Researcher: The target is a VOC family protein from Histidinibacterium: MSPAAQDSSAPAWMAPGRSRVSTFLVCDSPIEVAGFAKTVFGAEERRAPLFRSDGRLWNLELALGEHTIMLGEATDGMRRPGFVYVHVPDADATYRAALDAGGRPVMEPEDRFYGDRDGGVEDIGGNWWWIASHRETLDDGEIEARAADFEAEGQPS

The starting design is a 64-residue minibinder: MSEAEREIERLEAALAIVEEKMAELRAQLSGLGLGKISDEFWEKYLPLHEAWSEYQFRIRELRR

Where does it sit?

Modeller: Its two helices and connecting loop lie across target strands bearing Phe83, Met107, Glu122, Trp128 and Trp130, and reach loops bearing Asp28, Asp76 and Arg79. Structures and outcomes alike come from computer prediction, with nothing measured in a lab. Edited residues are the binder's, and the partners they touch are the target's. Each round is compared with the reference, the best design so far.

Researcher: The first round changes arginine 26 to histidine, glycine 33 to asparagine and phenylalanine 57 to tyrosine. Arg26 pairs with Glu122 and hydrogen-bonds to the Pro105 backbone, Gly33 grazes Met107, and Phe57 rests on Asp76. Is binding preserved?

Modeller: No, predicted binding falls sharply, and no reliable pose emerges. Histidine may be too short to replace arginine, but the edits can't be separated.

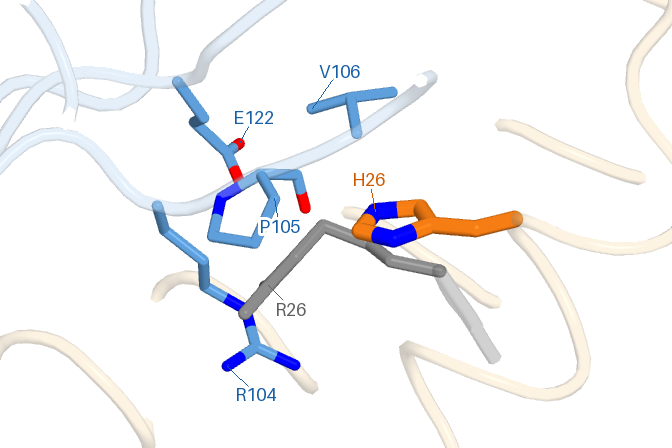
Arginine 26 to histidine near target Arg104, Pro105, Val106 and Glu122, with the old side chain gray, the new orange and target residues blue. The close-ups each come from a single predicted structure, whose polar contacts are dashed; the description keeps to bonds found in a majority of the models.

Researcher: Next come leucine 34 to arginine, phenylalanine 57 to leucine and arginine 60 to glycine. Leu34 lies against Phe83 and Trp130, Phe57 against Asp76, and Arg60 pairs with Asp28. What happens to recognition?

Modeller: Predicted recognition suffers badly, with no dependable placement. Putting a charge against aromatic rings and removing a salt bridge could both cost.

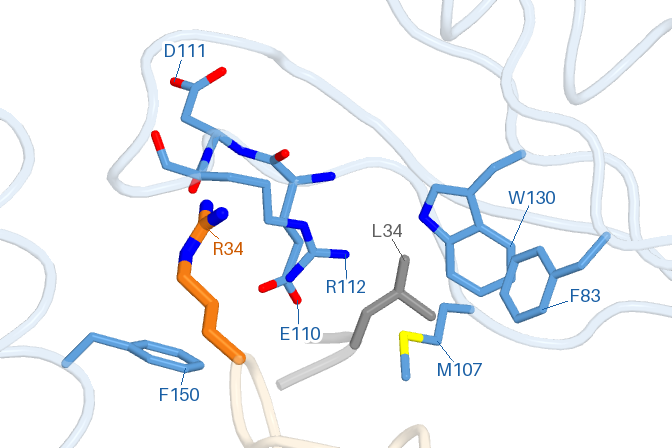
Leucine 34 to arginine, overlaid on the reference pose near target Phe83, Met107 and Trp130.

Researcher: Take leucine 29 to asparagine, tryptophan 52 to methionine and glutamine 56 to arginine. Leu29 contacts Met107, Trp52 covers Ile124, Gly125 and Gly126, and Gln56 brushes Ile124. Is this a stronger binder?

Modeller: No, it's predicted to be far weaker, and its position is uncertain. Reduced hydrophobic packing is a plausible cause.

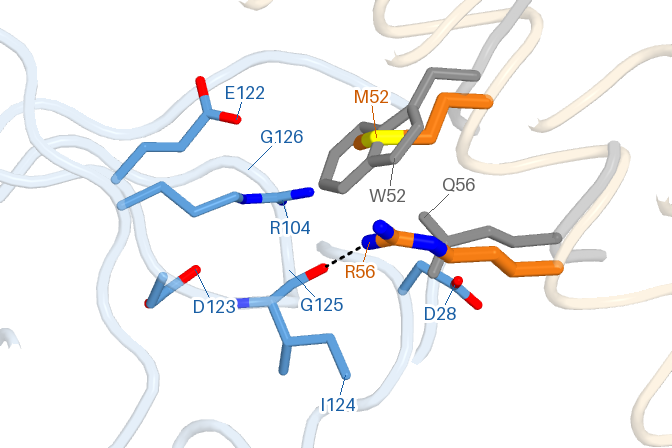
Tryptophan 52 to methionine and glutamine 56 to arginine, near target Ile124, Gly125 and Gly126.

Researcher: Does binding survive leucine 32 to lysine alone? Leu32 only skims Met107, Arg112 and Phe150.

Modeller: No, predicted binding is reduced, and the pose is unsettled. Such light contacts don't explain the loss.

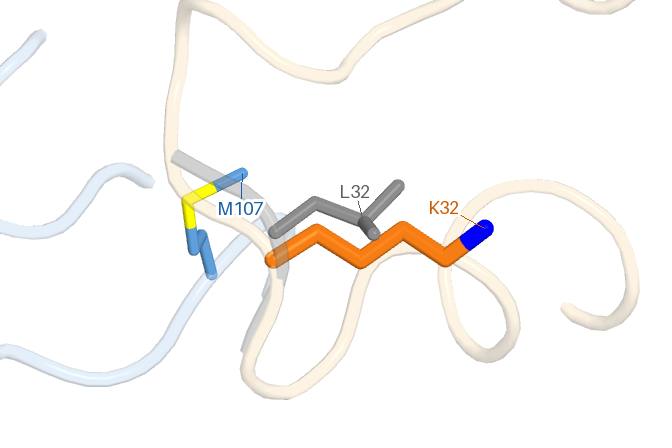
Leucine 32 to lysine beside target Met107.

Researcher: How do glycine 31 to arginine, leucine 32 to isoleucine and leucine 34 to phenylalanine affect recognition? Gly31 grazes Glu110, Leu32 skims Met107, and Leu34 sits on Phe83 and Trp130.

Modeller: It's predicted to suffer greatly, with no trustworthy pose. The loop may not accommodate the added bulk and branching.

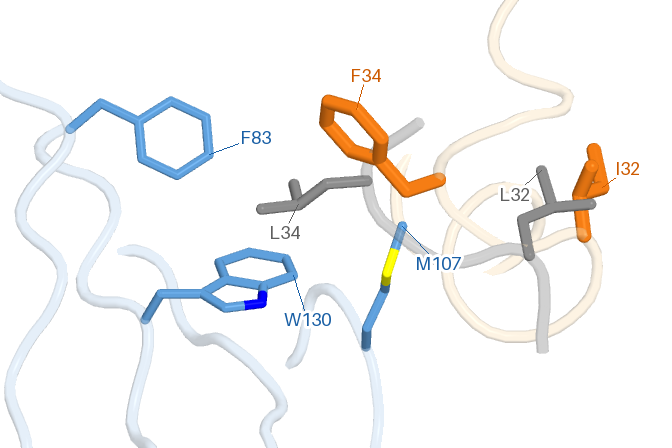
Leucine 34 to phenylalanine and leucine 32 to isoleucine, overlaid on the reference pose near target Phe83, Met107 and Trp130.

Researcher: Is leucine 34 to proline, at that same aromatic patch, a stronger binder?

Modeller: No, it's predicted to be about equivalent, so the reference stays. Pro34 keeps Phe83 and Trp130 and adds Tyr85, while binder Ile37 leaves Met107. A compact nonpolar ring apparently substitutes for leucine here.

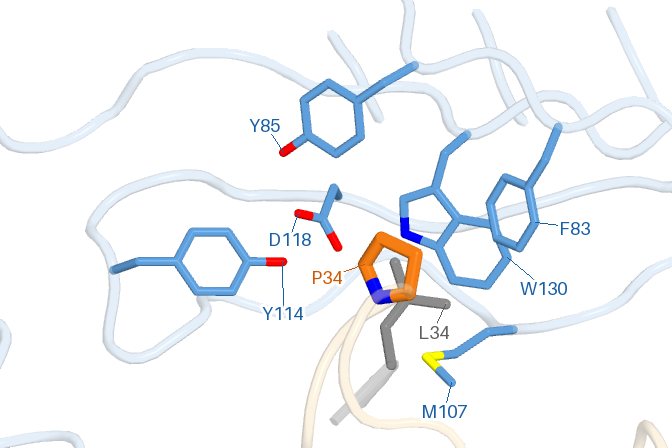
Leucine 34 to proline near target Phe83, Tyr85 and Trp130.

Researcher: Now leucine 32 to lysine, lysine 36 to tyrosine and glutamine 56 to arginine. Leu32 and Gln56 make only glancing contacts, while Lys36 lies on Phe150 and hydrogen-bonds to its backbone. Is binding preserved?

Modeller: Preserved and improved in the prediction, so this becomes the reference. Tyr36 meets Phe113 and Phe150 and hydrogen-bonds to Glu151. Binder Arg56 hydrogen-bonds to Ser29 and the Ile124 backbone, while Lys32 remains peripheral. Since the lysine hurt alone, the aromatic packing or arginine's longer reach probably helps, though neither is isolated.

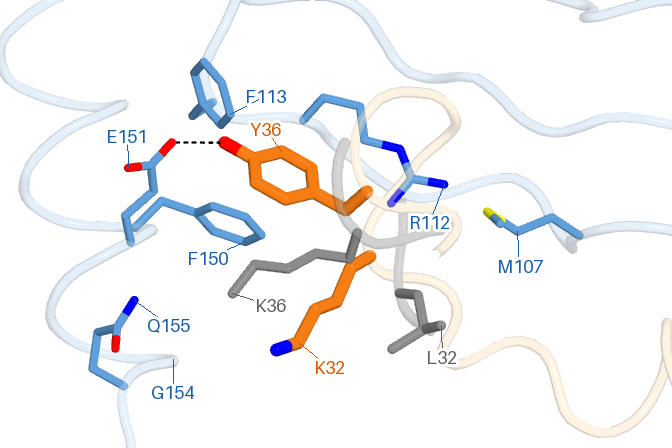
Lysine 36 to tyrosine and leucine 32 to lysine, near target Met107, Phe113, Phe150 and Glu151.

Researcher: What does tryptophan 52 to methionine do to recognition by itself? Trp52 spans Ile124 through Gly126.

Modeller: Predicted recognition drops steeply. Met52 merely brushes Glu122 and Gly126, and binder Arg56 loses its bond to Ser29. Glycines leave the backbone exposed, and a broad, flat ring likely covers it better than a flexible chain.

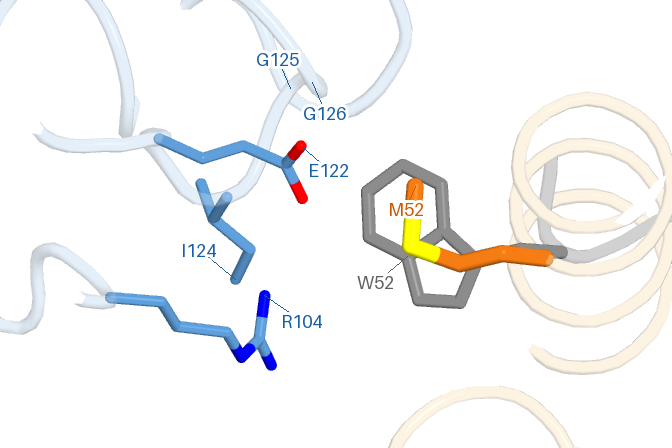
Tryptophan 52 to methionine near target Glu122, Ile124, Gly125 and Gly126.

Researcher: Consider leucine 34 to arginine, arginine 60 to tyrosine and arginine 64 to isoleucine. Leu34 contacts Phe83 and Trp130, Arg60 now grazes Ser29 and Glu73, and Arg64 is near the target's own Arg56. Is it stronger?

Modeller: No, far weaker by prediction, with no convincing pose. Arginine at 34 is again a suspect, though again it has company.

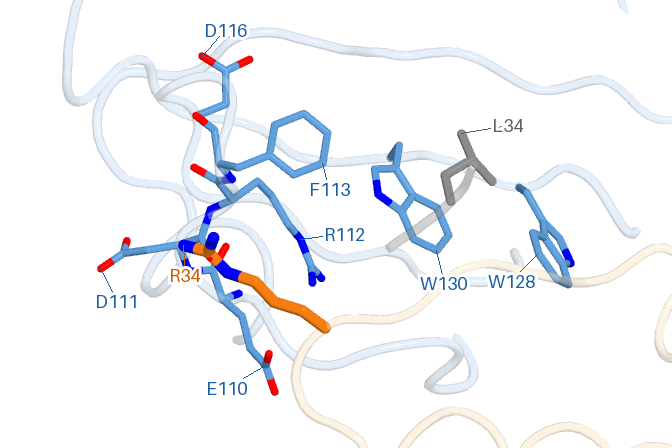
Leucine 34 to arginine, overlaid on the reference pose near target Arg112, Trp128 and Trp130.

Researcher: Then tyrosine 45 to isoleucine, histidine 49 to threonine and arginine 64 to histidine. Tyr45 lies on Trp128 and hydrogen-bonds to Glu122, His49 bonds to the Gly126 backbone, and Arg64 neighbours target Arg56. Does binding hold?

Modeller: No, predicted binding is greatly reduced and the placement is unreliable. The shorter side chains at 45 and 49 probably can't make those hydrogen bonds.

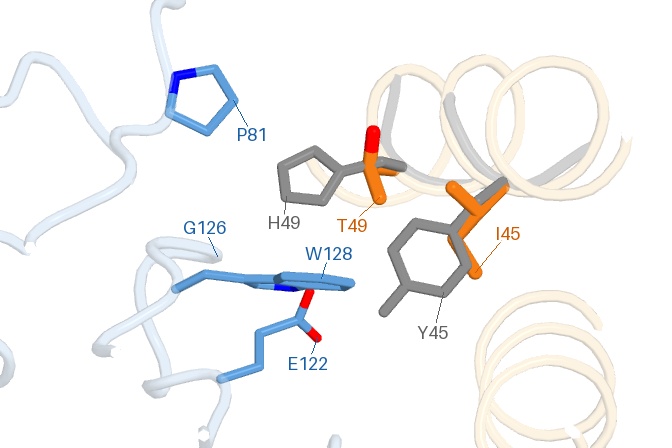
Histidine 49 to threonine and tyrosine 45 to isoleucine, overlaid on the reference pose near target Glu122, Gly126 and Trp128.

Researcher: How is recognition with arginine 26 to lysine, glycine 33 to asparagine and leucine 34 to valine? Arg26 engages Arg104, Pro105, Val106 and Glu122, Gly33 grazes Met107 and Arg112, and Leu34 contacts Phe83 and Trp130.

Modeller: Much poorer in the prediction. Lys26 keeps Glu122 and Val106 but loses Arg104 and the Pro105 backbone bond. Asn33 meets Phe150, and Val34 keeps both aromatic partners. Charge alone may be insufficient at 26, although the loop edits could also be responsible.

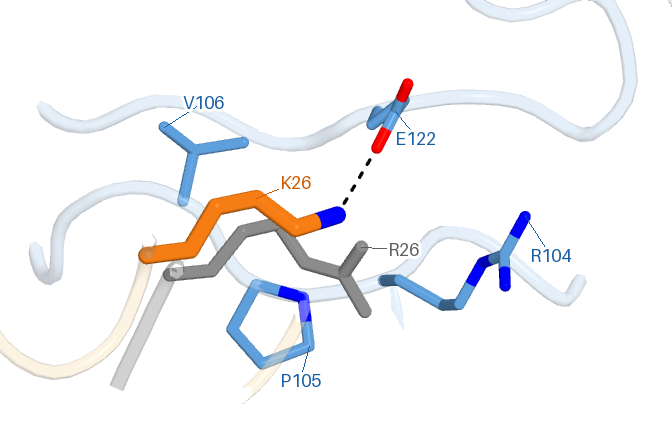
Arginine 26 to lysine near target Arg104, Pro105, Val106 and Glu122.

Researcher: Next are arginine 26 to glutamine, phenylalanine 41 to leucine and arginine 56 to glutamate. Arg26 pairs with Glu122, Phe41 rests on Trp128, and binder Arg56 bonds to Ser29 and Ile124. Is that stronger?

Modeller: No, it's expected to be much weaker, and no pose is dependable. Glutamine can't form the salt bridge, leucine offers less surface, and glutamate can't donate arginine's hydrogen bonds. Any of these might matter.

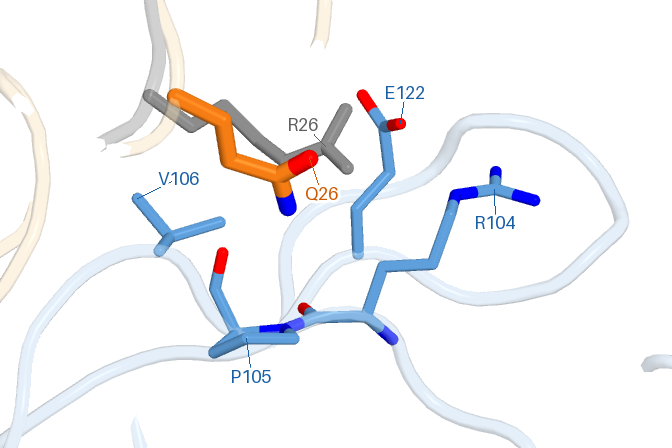
Arginine 26 to glutamine, overlaid on the reference pose near target Arg104, Pro105, Val106 and Glu122.

Researcher: Is binding retained with arginine 26 to lysine, tyrosine 36 to leucine and arginine 56 to glutamate? The arginines hold those same partners, and Tyr36 contacts Phe113, Phe150 and Glu151.

Modeller: No, predicted binding declines heavily, leaving the pose in doubt. Every replacement of Arg26 so far accompanies a large loss, which suggests it matters, but none comes alone.

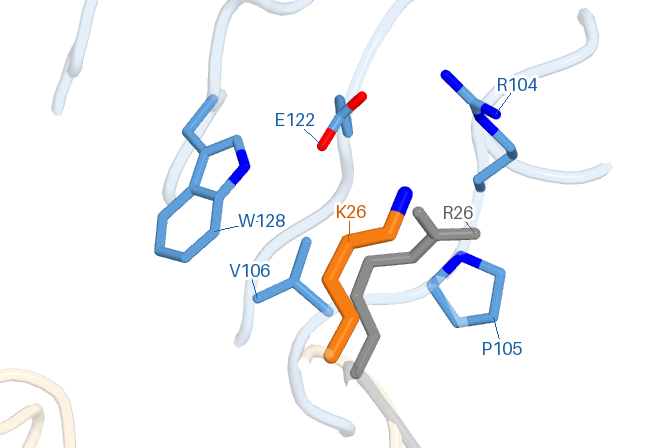
Arginine 26 to lysine near target Pro105, Val106, Glu122 and Trp128.

Researcher: Help me understand how phenylalanine 57 to arginine affects recognition. Phe57 lies against Asp76 and target Arg56.

Modeller: Predicted recognition improves, and this is the new reference. Arg57 forms salt bridges with Asp28 and Asp76, despite approaching the like-charged Arg79. Binder His49, Glu50 and Ser53 also gain polar bonds to Arg79. A positive side chain likely suits this acidic spot better than a nonpolar ring.

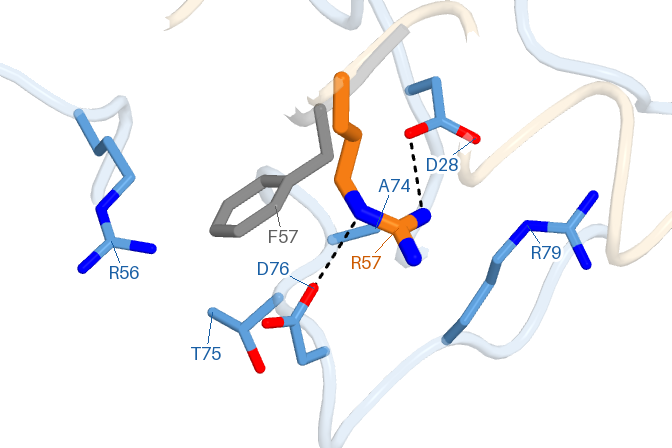
Phenylalanine 57 to arginine near target Asp28, Asp76 and Arg79.

Researcher: What about glutamate 50 to aspartate, serine 53 to arginine and arginine 60 to glutamate? Glu50 pairs with Arg79, Ser53 hydrogen-bonds to Asp28 and Arg79, and Arg60 pairs with Asp28. Stronger?

Modeller: No, far weaker as modelled, with no credible pose. Arg53 could crowd and repel Arg79, Glu60 could repel Asp28, and Asp50 may fall short of its partner.

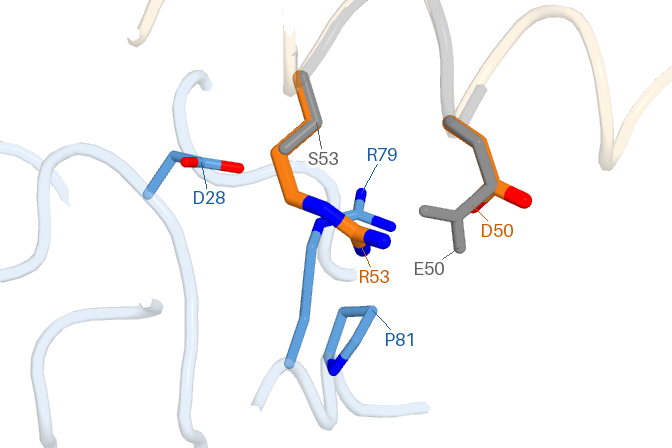
Serine 53 to arginine and glutamate 50 to aspartate, overlaid on the reference pose near target Asp28, Arg79 and Pro81.

Researcher: Now serine 30 to aspartate, leucine 34 to proline and leucine 46 to asparagine. Ser30 and Leu46 have no lasting target contact, and Leu34 touches Phe83, Tyr85 and Trp130. Is binding preserved?

Modeller: Preserved and improved, by prediction, so all three edits enter the reference. Asp30 and Asn46 have no lasting contact either, and Pro34 keeps Phe83 and Trp130. Binder Gly31 gains a backbone bond to Arg112 and Lys32 settles on Phe150, while Tyr36 loses Glu151. The loop may be better shaped, but proline alone was neutral earlier, and the contacts don't clearly explain the gain.

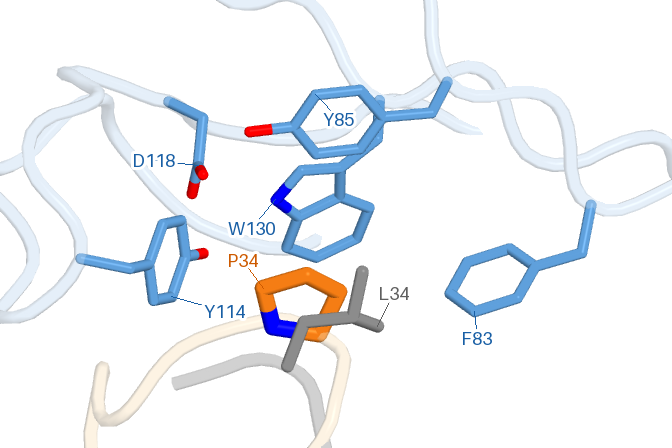
Leucine 34 to proline near target Phe83, Tyr85 and Trp130.

Researcher: How does tyrosine 45 to leucine affect recognition? Tyr45 contacts Trp128 and hydrogen-bonds to Glu122.

Modeller: Predicted recognition suffers severely. Leu45 still touches Trp128 but can't bond to Glu122, and binder Arg60 loses its salt bridge to Asp28. As the earlier isoleucine hints, hydrophobic contact alone seems insufficient here.

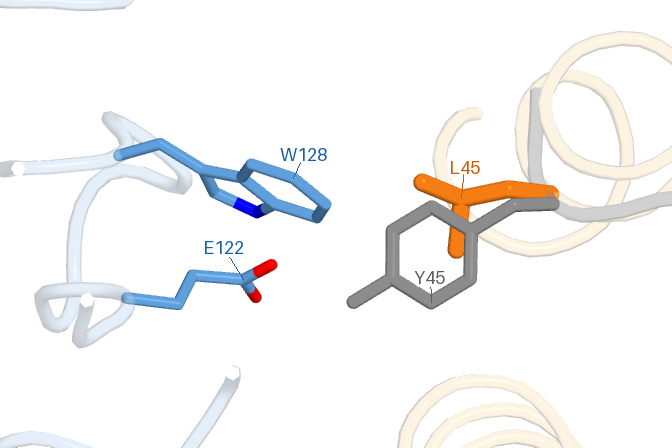
Tyrosine 45 to leucine near target Glu122 and Trp128.

Researcher: Take proline 34 to phenylalanine, serine 53 to aspartate and arginine 57 to histidine. Pro34 sits on Phe83 and Trp130, Ser53 bonds to Asp28 and Arg79, and Arg57 pairs with Asp28 and Asp76. Is this stronger?

Modeller: No, it's predicted to be far weaker. Phe34 adds Tyr85, Asp53 touches Arg79 without serine's hydrogen bonds, and His57 hydrogen-bonds to Asp28, Asp76 and Arg79 in place of the salt bridges. Losing positive charge and adding negative charge near those aspartates may be the cost, though phenylalanine could contribute.

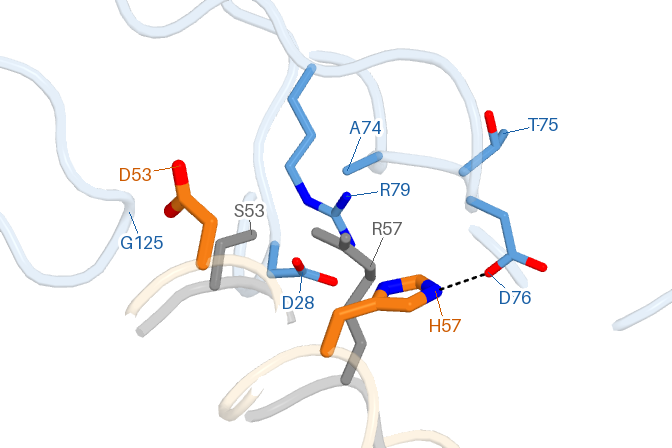
Arginine 57 to histidine and serine 53 to aspartate, near target Asp28, Asp76 and Arg79.

Researcher: Which design is best overall?

Modeller: The current reference, with Asp30, Lys32, Pro34, Tyr36, Asn46, Arg56 and Arg57. It's predicted to bind far better than the start, with a confidently modelled interface: MSEAEREIERLEAALAIVEEKMAELRAQLDGKGPGYISDEFWEKYNPLHEAWSEYRRRIRELRR

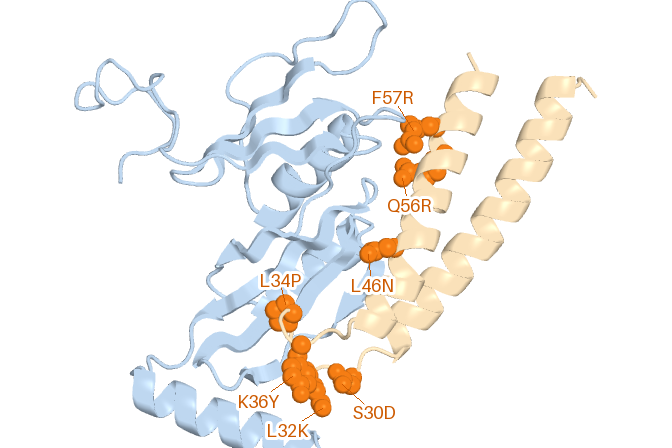
The whole final complex, target pale blue and binder pale orange, with side chains that differ from the start as orange spheres.

Researcher: What does this target want from a binder?

Modeller: The predictions most clearly favor three residues, each supported by a single edit. Tryptophan at 52 covers the target's Ile124 to Gly126 loop, tyrosine at 45 lies on Trp128 while bonding to Glu122, and arginine at 57 pairs with Asp28 and Asp76.

With less certainty, they favor arginine at 26 for Glu122 and the Pro105 backbone, arginine at 56 for Ser29 and Ile124, and arginine at 60 for Asp28. Histidine at 49, glutamate at 50 and a small serine at 53 suit Arg79. Leucine or proline at 34 suits Phe83 and Trp130, tyrosine at 36 suits Phe150, and hydrophobic residues at 29, 37, 41 and 42 cover Met107 and Trp128.

They argue against trading the rings at 45 and 52 for aliphatic chains. From combined edits only, they also discourage replacing Arg26, putting arginine or phenylalanine at 34, and placing acidic residues at 53, 56 or 60.